The target is a carrier domain-containing protein from Mesorhizobium sp.

Target sequence: MGGMKLIREVYTGVDWPLLDSFGEHRPSRLMQDQVTEAIYAAIEEVNLQLPHEQRLEKSLQTRFFGPDGSGLDSLGLVNLIVLVEQKVEEHAGKSISLVNDEVMSLSDSPFESVAKLSNFITSQLQS

Starting nanobody, numbered sequentially along the chain: QVQLVESGGGLVQPGGSLRLSCAASGSISSFSIMGWYRQAPGKQRELVAHILNKAFGIYADSVKGRFTISRDNAKNTVYLQMNSLKPEDTAVYYCNEKELEFVPSRGIYVTAYDSWGQGTQVTVSS

Predicted structure:
């Protein structure tokens, strides 16, 4: 009987039991889908605080900020990042910290787009 | 409150470099956004770069790979290293500082207050 449950995140490696065994069930597509949906949930919540013309689309190509003033300003970006941390924990059952010195020192920012952020978070949760 | 003083602007040839500094008088929390904006003649002010922490910089696409923002919290100073300068970088550059406050009842951060420098002219011309 496999009594250990992944729902409470009792493993250091991601192991989603579909069976009574500890077989590795970590297709990158499944985790990444959960992460992407978490990011979309954060976007949806941020959009509630934005004027209609400044709202973000829920798309992998969506950029969080743009050089011509499109997208989020600095404050909006901070609030999005905090919400993403919260939604990832809700959707994937894993804690992640995005507001820290290591992540914030990256020269190729993961916060540029949904796709980049989803890839970054997924890789962090699987390491 | 907080006064921001920019320095380091000037006239430079294309391909040259300048380093802008912005010194803040007074106390700045580490949880603040500091940044550089610029305004060219006849254009709207635009973001160049901002930094949330001492190492997290976000850049406009037009300056990525050429400009580097950094922050020294001990000196209350933010820097903009500008390399490979082009004529289109000609503008008045403004330093900005935003103090953030978490509002628990709304679950969001807001700007508690916001400060601007007087600007420093950068001219890139041969």
């Amino acid at each position: 009987m496999g009594g250990m449950k992944l729902i409470r995140e009792v493993y250091t490696g991601v192991d989603w039991p579909l069976l009574d065994s500890f077989g590795e069930h970590r297709p990158s597509r499944l985790m990444q889908d959960q992460v992407t949906e978490a990011i979309y949930a954060a976007i949806e919540e941020v959009n509630l605080q934005l004027p209609h013309e400044q709202r973000l689309e829920k798309s992998l190509q969506t950029r969080f900020f743009g050089p011509d003033g499109s997208g989020l300003d600095s404050l909006g970006l901070v609030n999005l990042i905090v919400l993403v941390e919260q939604k990832v924990e809700e959707h994937a059952g894993k804690s992640i910290s995005l507001v820290n010195d290591e992540v914030m020192s990256l020269s190729d920012s993961p916060f540029e787009s949904v796709a980049k952020l989803s890839n970054f978070i997924t890789s962090q949760l699987q390491s | 409150q907080v006064q921001l003083v920019e320095s380091g602007g000037g006239l430079v040839q294309p391909g040259g470099s300048l380093r802008l500094s912005c010194a803040a008088s007074g106390s700045i929390s580490s949880f603040s956004i500091m940044g550089w904006y610029r305004q060219a003649p006849g254009k709207q002010r635009e973001l160049v770069a901002h930094i949330l922490n001492k190492a997290f910089g976000i850049y406009a696409d037009s300056v990525k790979g050429r400009f580097t923002i950094s922050r020294d919290n001990a000196k209350n100073t933010v820097y903009l290293q500008m390399n490979s300068l082009k004529p289109e970088d000609t503008a008045v550059y403004y330093c900005n500082e935003k103090e953030l406050e978490f509002v628990p009842s709304r679950g969001i951060y807001v700007t508690a207050y916001d400060s601007w420098g007087q600007g420093t002219q950068v001219t890139v011309s041969s």

All structures and binding changes described here are computational predictions, not experimental observations.

## Mutant 1

If Leu52Ile+Ile58Ala+Leu100Arg is introduced into the binder, binding is predicted to weaken. In the starting design, which remains the template, CDR2 Leu52 rests on target Val78 and Met104, CDR2 Ile58 on target Phe65, and CDR3 Leu100 on target Val78. The mutant cannot be placed reliably. Trimming one hydrophobic side chain and charging another could both hurt, but their effects are not separable.

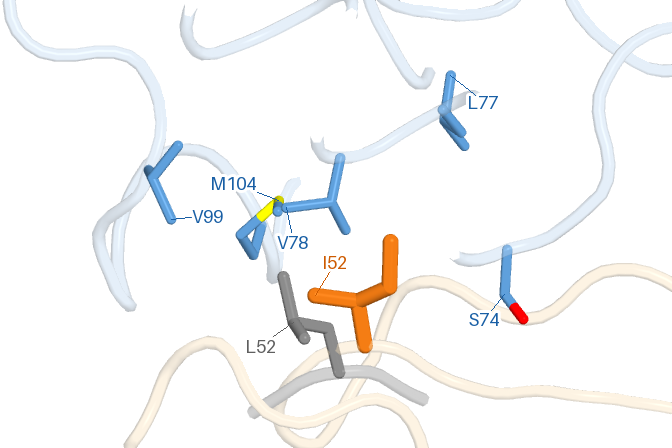
Leu52Ile, with the old side chain gray, the new one orange, and target residues including Val78 and Met104 blue. The close-ups each come from a single predicted structure, whose polar contacts are dashed; the text goes by what most predictions agree on, which may be fewer bonds.

## Mutant 2

Predicted binding by the Tyr109Asn mutant trails that of the template. In CDR3, Tyr109 lies against target Val78 and Val82, and its backbone hydrogen-bonds to target Asn79. No dependable pose emerges, but a small, polar asparagine probably cannot cover the valines as the ring does.

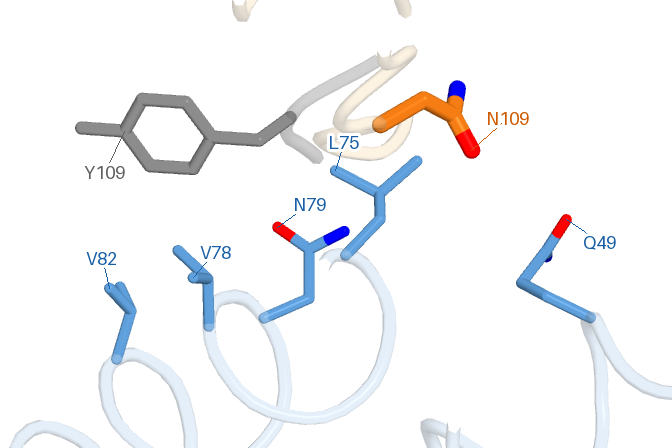
Tyr109Asn overlaid on the template pose, with target Val78, Asn79 and Val82.

## Mutant 3

Leu52Phe+Tyr109Thr+Val110Ile is expected to weaken binding. Binder positions 52 and 109 both meet target Val78 in the template, while CDR3 Val110 only grazes target Leu75. The new contacts are uncertain. Loss of the tyrosine may suffice to explain the result, leaving the other substitutions unjudged.

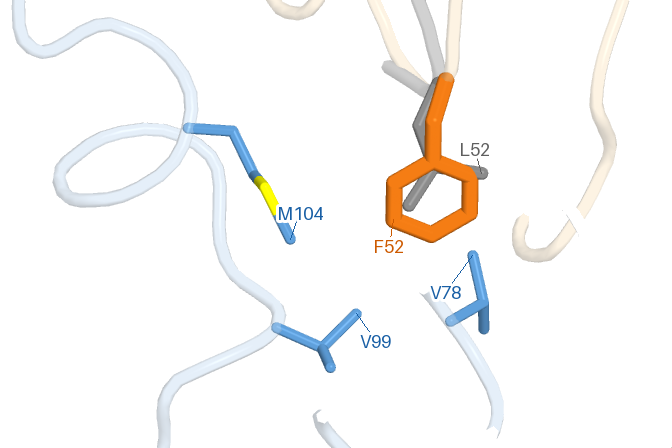
Leu52Phe with target Val78, Val99 and Met104.

## Mutant 4

With Asn53Tyr+Tyr109Asn+Val110Gly, computed affinity falls below the template's. The mutant repeats the unfavorable Tyr109Asn, replaces the CDR2 asparagine that hydrogen-bonds to target Asp101, and removes the side chain beside target Leu75. Without a trustworthy pose, the share of each is unknown.

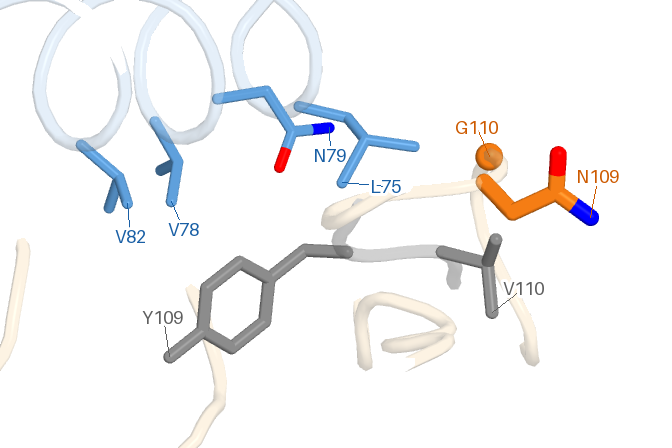
Tyr109Asn+Val110Gly overlaid on the template pose, with target Leu75, Val78, Asn79 and Val82.

## Mutant 5

If Leu100Asp is introduced, modelled binding weakens. The binder loses the leucine that covers target Val78, and its placement becomes uncertain. A likely reason is that a carboxylate gives up water for little return beside a valine; the arginine in mutant 1 may pay a similar price.

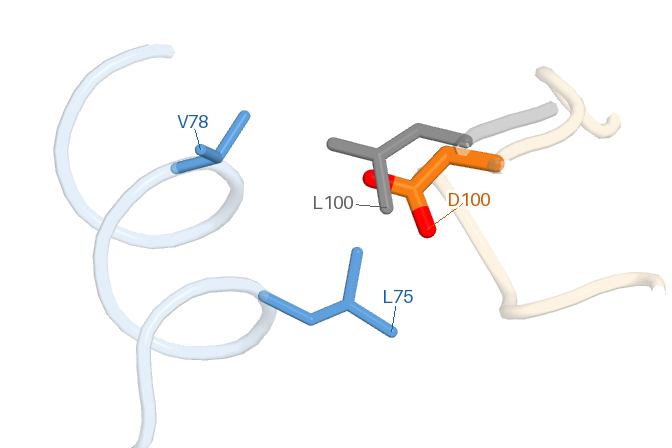
Leu100Asp with target Leu75 and Val78.

## Mutant 6

Predicted binding by Asn53Arg+Ile108Gln+Tyr109Ile falls short of the template's. The replaced residues bond to target Asp101, lean on target Asn79 and cover target Val78 and Val82, respectively. The mutant's pose is unresolved. Hydrophobicity alone may be insufficient at binder position 109, though the accompanying substitutions cloud that inference.

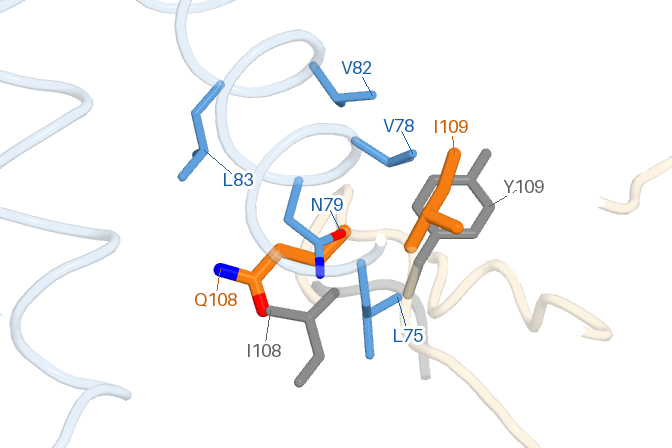
Ile108Gln+Tyr109Ile overlaid on the template pose, with target Val78, Asn79, Val82 and Leu83.

## Mutant 7

Phe56Leu+Tyr109Ser is expected to reduce binding. The binder loses the CDR2 ring that touches target Phe111 and the CDR3 ring over the target valines, and no clear binding geometry remains. Serine plausibly shares asparagine's shortcoming at position 109, so this says little about Leu56.

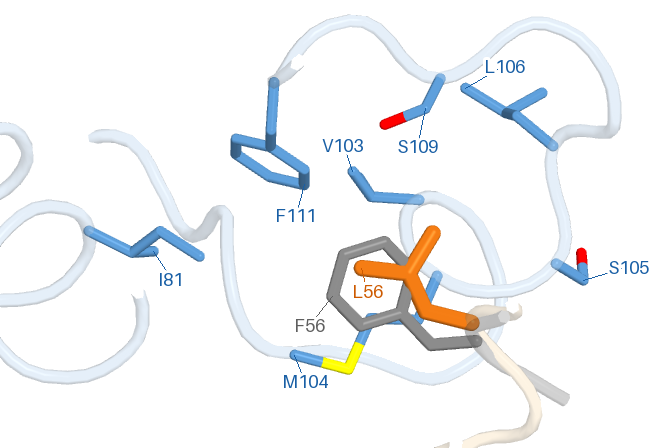
Phe56Leu overlaid on the template pose, with target Met104, Ser109 and Phe111.

## Mutant 8

With Leu52Phe+Tyr109His+Val110Pro, predicted affinity decreases. The substitutions alter the binder surface facing target Leu75, Val78, Val82 and Met104, and the new contacts cannot be assigned. Histidine is smaller and more polar than tyrosine, and proline may distort CDR3, but neither explanation is isolated.

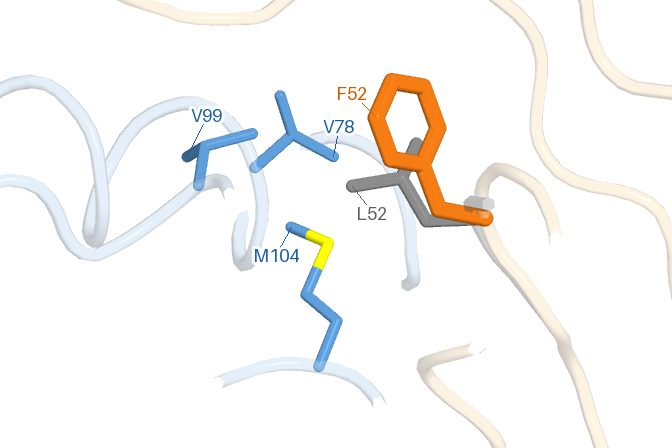
Leu52Phe overlaid on the template pose, with target Val78, Val99 and Met104.

## Mutant 9

If the binder takes Leu52Val+Lys54Tyr+Tyr109Pro, binding is predicted to weaken. CDR2 Lys54 has no stable contact to lose, but valine shortens the reach toward target Val78 and Met104. Proline removes the aromatic ring and could disturb the backbone bond to target Asn79. The pose is again unreliable, and the starting design is still the template.

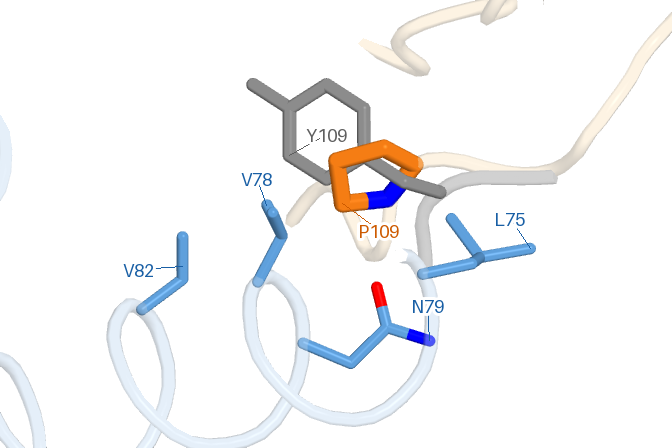
Tyr109Pro with target Leu75, Val78, Asn79 and Val82.

## Mutant 10

Predicted binding by Leu52Ile+Lys54Arg+Thr111Ile surpasses the template's, and this mutant replaces it. Binder Arg54 reaches target Asp101, where lysine had no steady partner. In CDR3, Ile111 settles against target Leu75, which threonine only brushed. The pose shifts: binder Ile52 keeps target Val78 but loses Met104, and binder Tyr109 slips off that same valine. A positive group beside an acid and a hydrophobic group beside a leucine plausibly outweigh these losses.

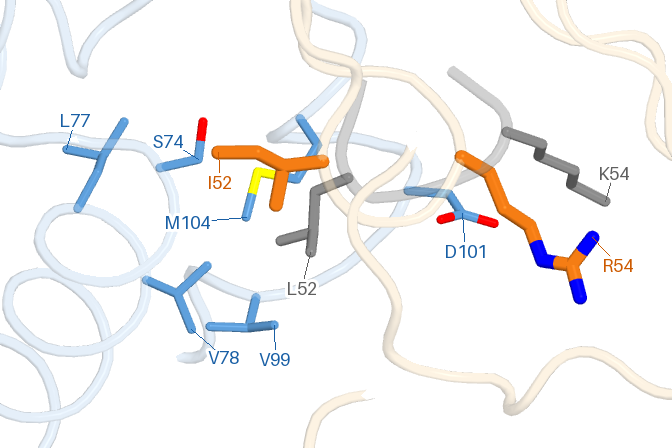
Leu52Ile+Lys54Arg with target Val78, Asp101 and Met104.

## Mutant 11

Phe56Leu is expected to leave binding about as it is, so the template stays. Binder Phe56 now touches target Phe65, Leu77, Met104 and Phe111. Leucine keeps only the Phe111 packing but forms a backbone-to-backbone hydrogen bond with target Met104, which binder Asn53 also comes to touch. The gains appear to offset the lost coverage.

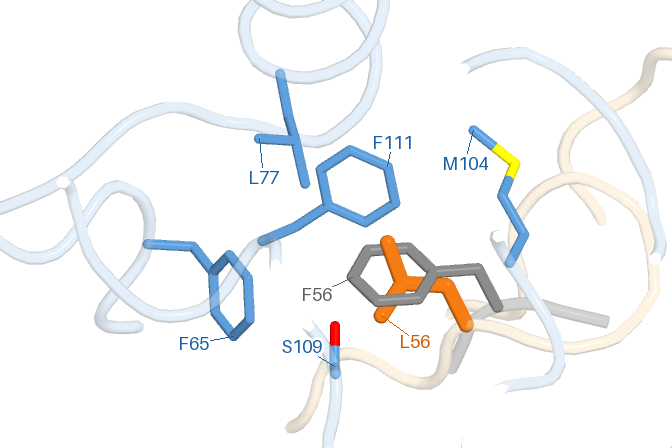
Phe56Leu with target Phe65, Leu77, Met104 and Phe111.

## Mutant 12

With Gly57His+Ile108Leu, computed affinity rises, and both substitutions join the template. CDR2 position 57 has no lasting target contact before or after, and binder Leu108 leans on target Asn79 as isoleucine did. Elsewhere, binder Tyr109 regains target Val78 and binder Asn53 meets target Met104, while binder His50 and Ile52 lose packing against target Ser74 and Val78, respectively. These exchanges do not clearly explain the gain.

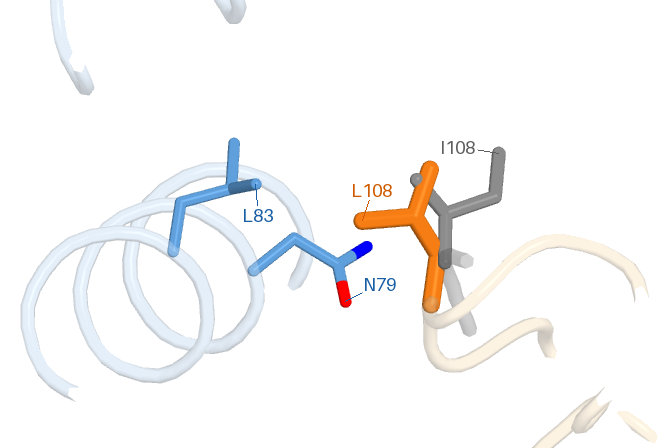
Ile108Leu with target Asn79 and Leu83.

## Mutant 13

If Phe31Ile+Ala112Val is introduced, predicted binding stays about the same, and the template is unchanged. CDR1 Phe31 covers target Val78 and Val99, whereas isoleucine only skims Val99. CDR3 position 112 has no steady contact in either form. A new contact between binder Leu100 and target Leu75 may compensate for the missing ring.

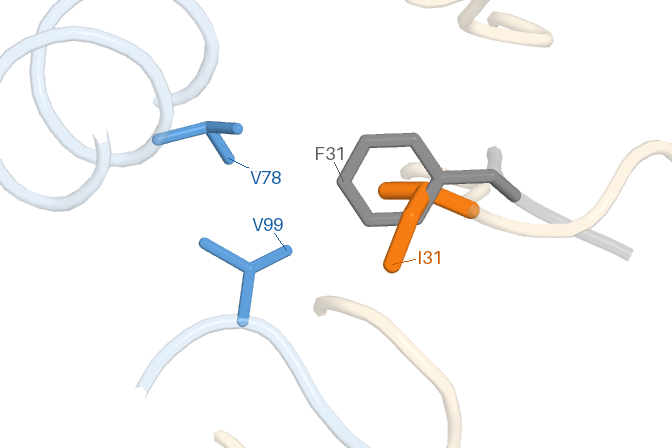
Phe31Ile with target Val78 and Val99.

## Mutant 14

Modelled binding by Ser29Ala+Ala55Gly+Phe56Leu exceeds the template's, and all three are carried forward. Binder Leu56 gives up the ring's contacts with target Phe65, Leu77 and Ser109, keeps Phe111, and engages target Met104 through both packing and a backbone hydrogen bond. Binder Ala55 rested on target Ser105; glycine only grazes it and Met104. Binder Ile52 recovers target Val78, binder Asn53 leaves target Met104, and CDR1 position 29 still has no steady contact.

Since Phe56Leu alone was neutral on an earlier template, its surroundings may matter. A flexible glycine could help the loop settle, but no mutant tests this separately.

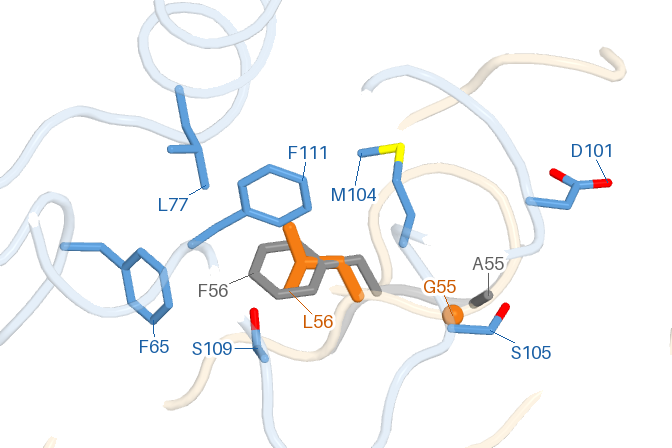
Ala55Gly+Phe56Leu with target Phe65, Met104, Ser105 and Phe111.

## Mutant 15

Ile33Tyr+Asn53Tyr+Leu108Gln is expected to weaken binding and is not kept. CDR1 Tyr33 touches target Ser74 and Leu75 as isoleucine did. Binder Tyr53 spreads over target Asn100, Asp101 and Met104 but forfeits the hydrogen bond to Asp101. Binder Gln108 keeps target Asn79 and adds a hydrogen bond to target Gln49, while binder Ile52 loses target Val78. The lost bond and packing may matter more than the added contacts, though no single substitution can be blamed.

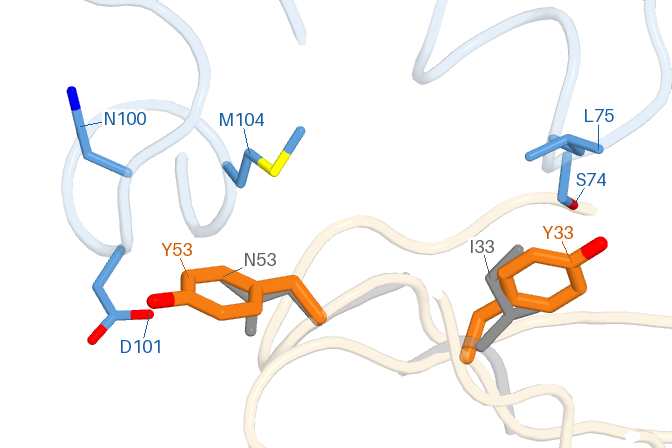
Ile33Tyr+Asn53Tyr with target Ser74, Leu75, Asn100, Asp101 and Met104.

## Mutant 16

With Ile58Leu, predicted affinity increases over the template's, and the substitution is kept. Binder Leu58 retains target Phe65 and also reaches target Ser74 and Leu77. Framework Leu47 gains target Phe65 and Pro67, while binder Asp61 leaves that proline and binder Ile52 leaves target Ser74. Moving the branch point outward probably fits this largely hydrophobic patch better without adding bulk.

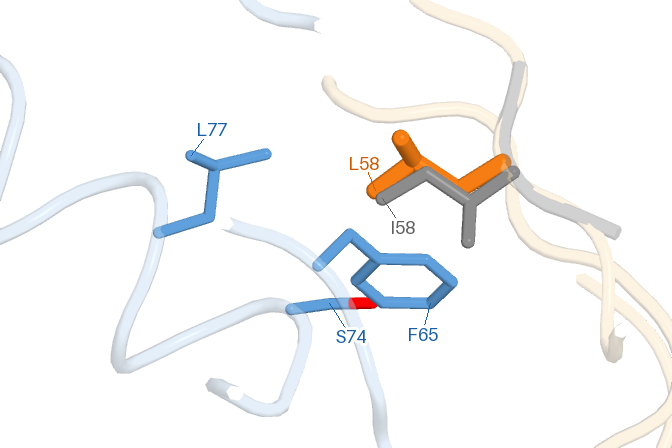
Ile58Leu with target Phe65, Ser74 and Leu77.

## The resulting design

Mutant 16 is the best overall and is predicted to bind far better than the starting nanobody. It carries Ser29Ala+Leu52Ile+Lys54Arg+Ala55Gly+Phe56Leu+Gly57His+Ile58Leu+Ile108Leu+Thr111Ile.

Final sequence: QVQLVESGGGLVQPGGSLRLSCAASGSIASFSIMGWYRQAPGKQRELVAHIINRGLHLYADSVKGRFTISRDNAKNTVYLQMNSLKPEDTAVYYCNEKELEFVPSRGLYVIAYDSWGQGTQVTVSS

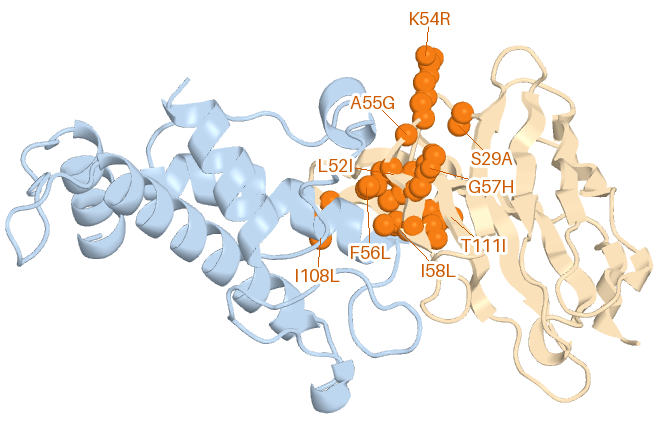
The final complex, with the target pale blue, the binder pale orange, and side chains that differ from the start as orange spheres.

## What the target wants

The predictions favor hydrophobic cover for the target's helical Leu75, Val78 and Val82, supplied by binder Phe31, Ile33, Ile52, Leu100, Tyr109 and Ile111. Single substitutions support keeping Leu100 and Tyr109 in particular. The tyrosine's backbone also bonds to target Asn79, against which binder Leu108 rests.

Around target Phe65, Leu77, Met104 and Phe111, fit seems to matter more than size. Leucine at binder position 58 is the only individually isolated gain, and leucine serves at position 56, where the backbone pairs with target Met104. The favored design also has specific polar partners: binder His50 hydrogen-bonds to target Ser74, while target Asp101 takes a hydrogen bond from binder Asn53 and a salt bridge from binder Arg54. Framework Lys64 remains near the like-charged target Arg63, a possible liability left untested.

The predictions argue against charge at binder position 100 and against replacing Tyr109, since every mutant that does either fares worse. Bulky replacements for Asn53 also look unfavorable, although they appear only in combination with other substitutions.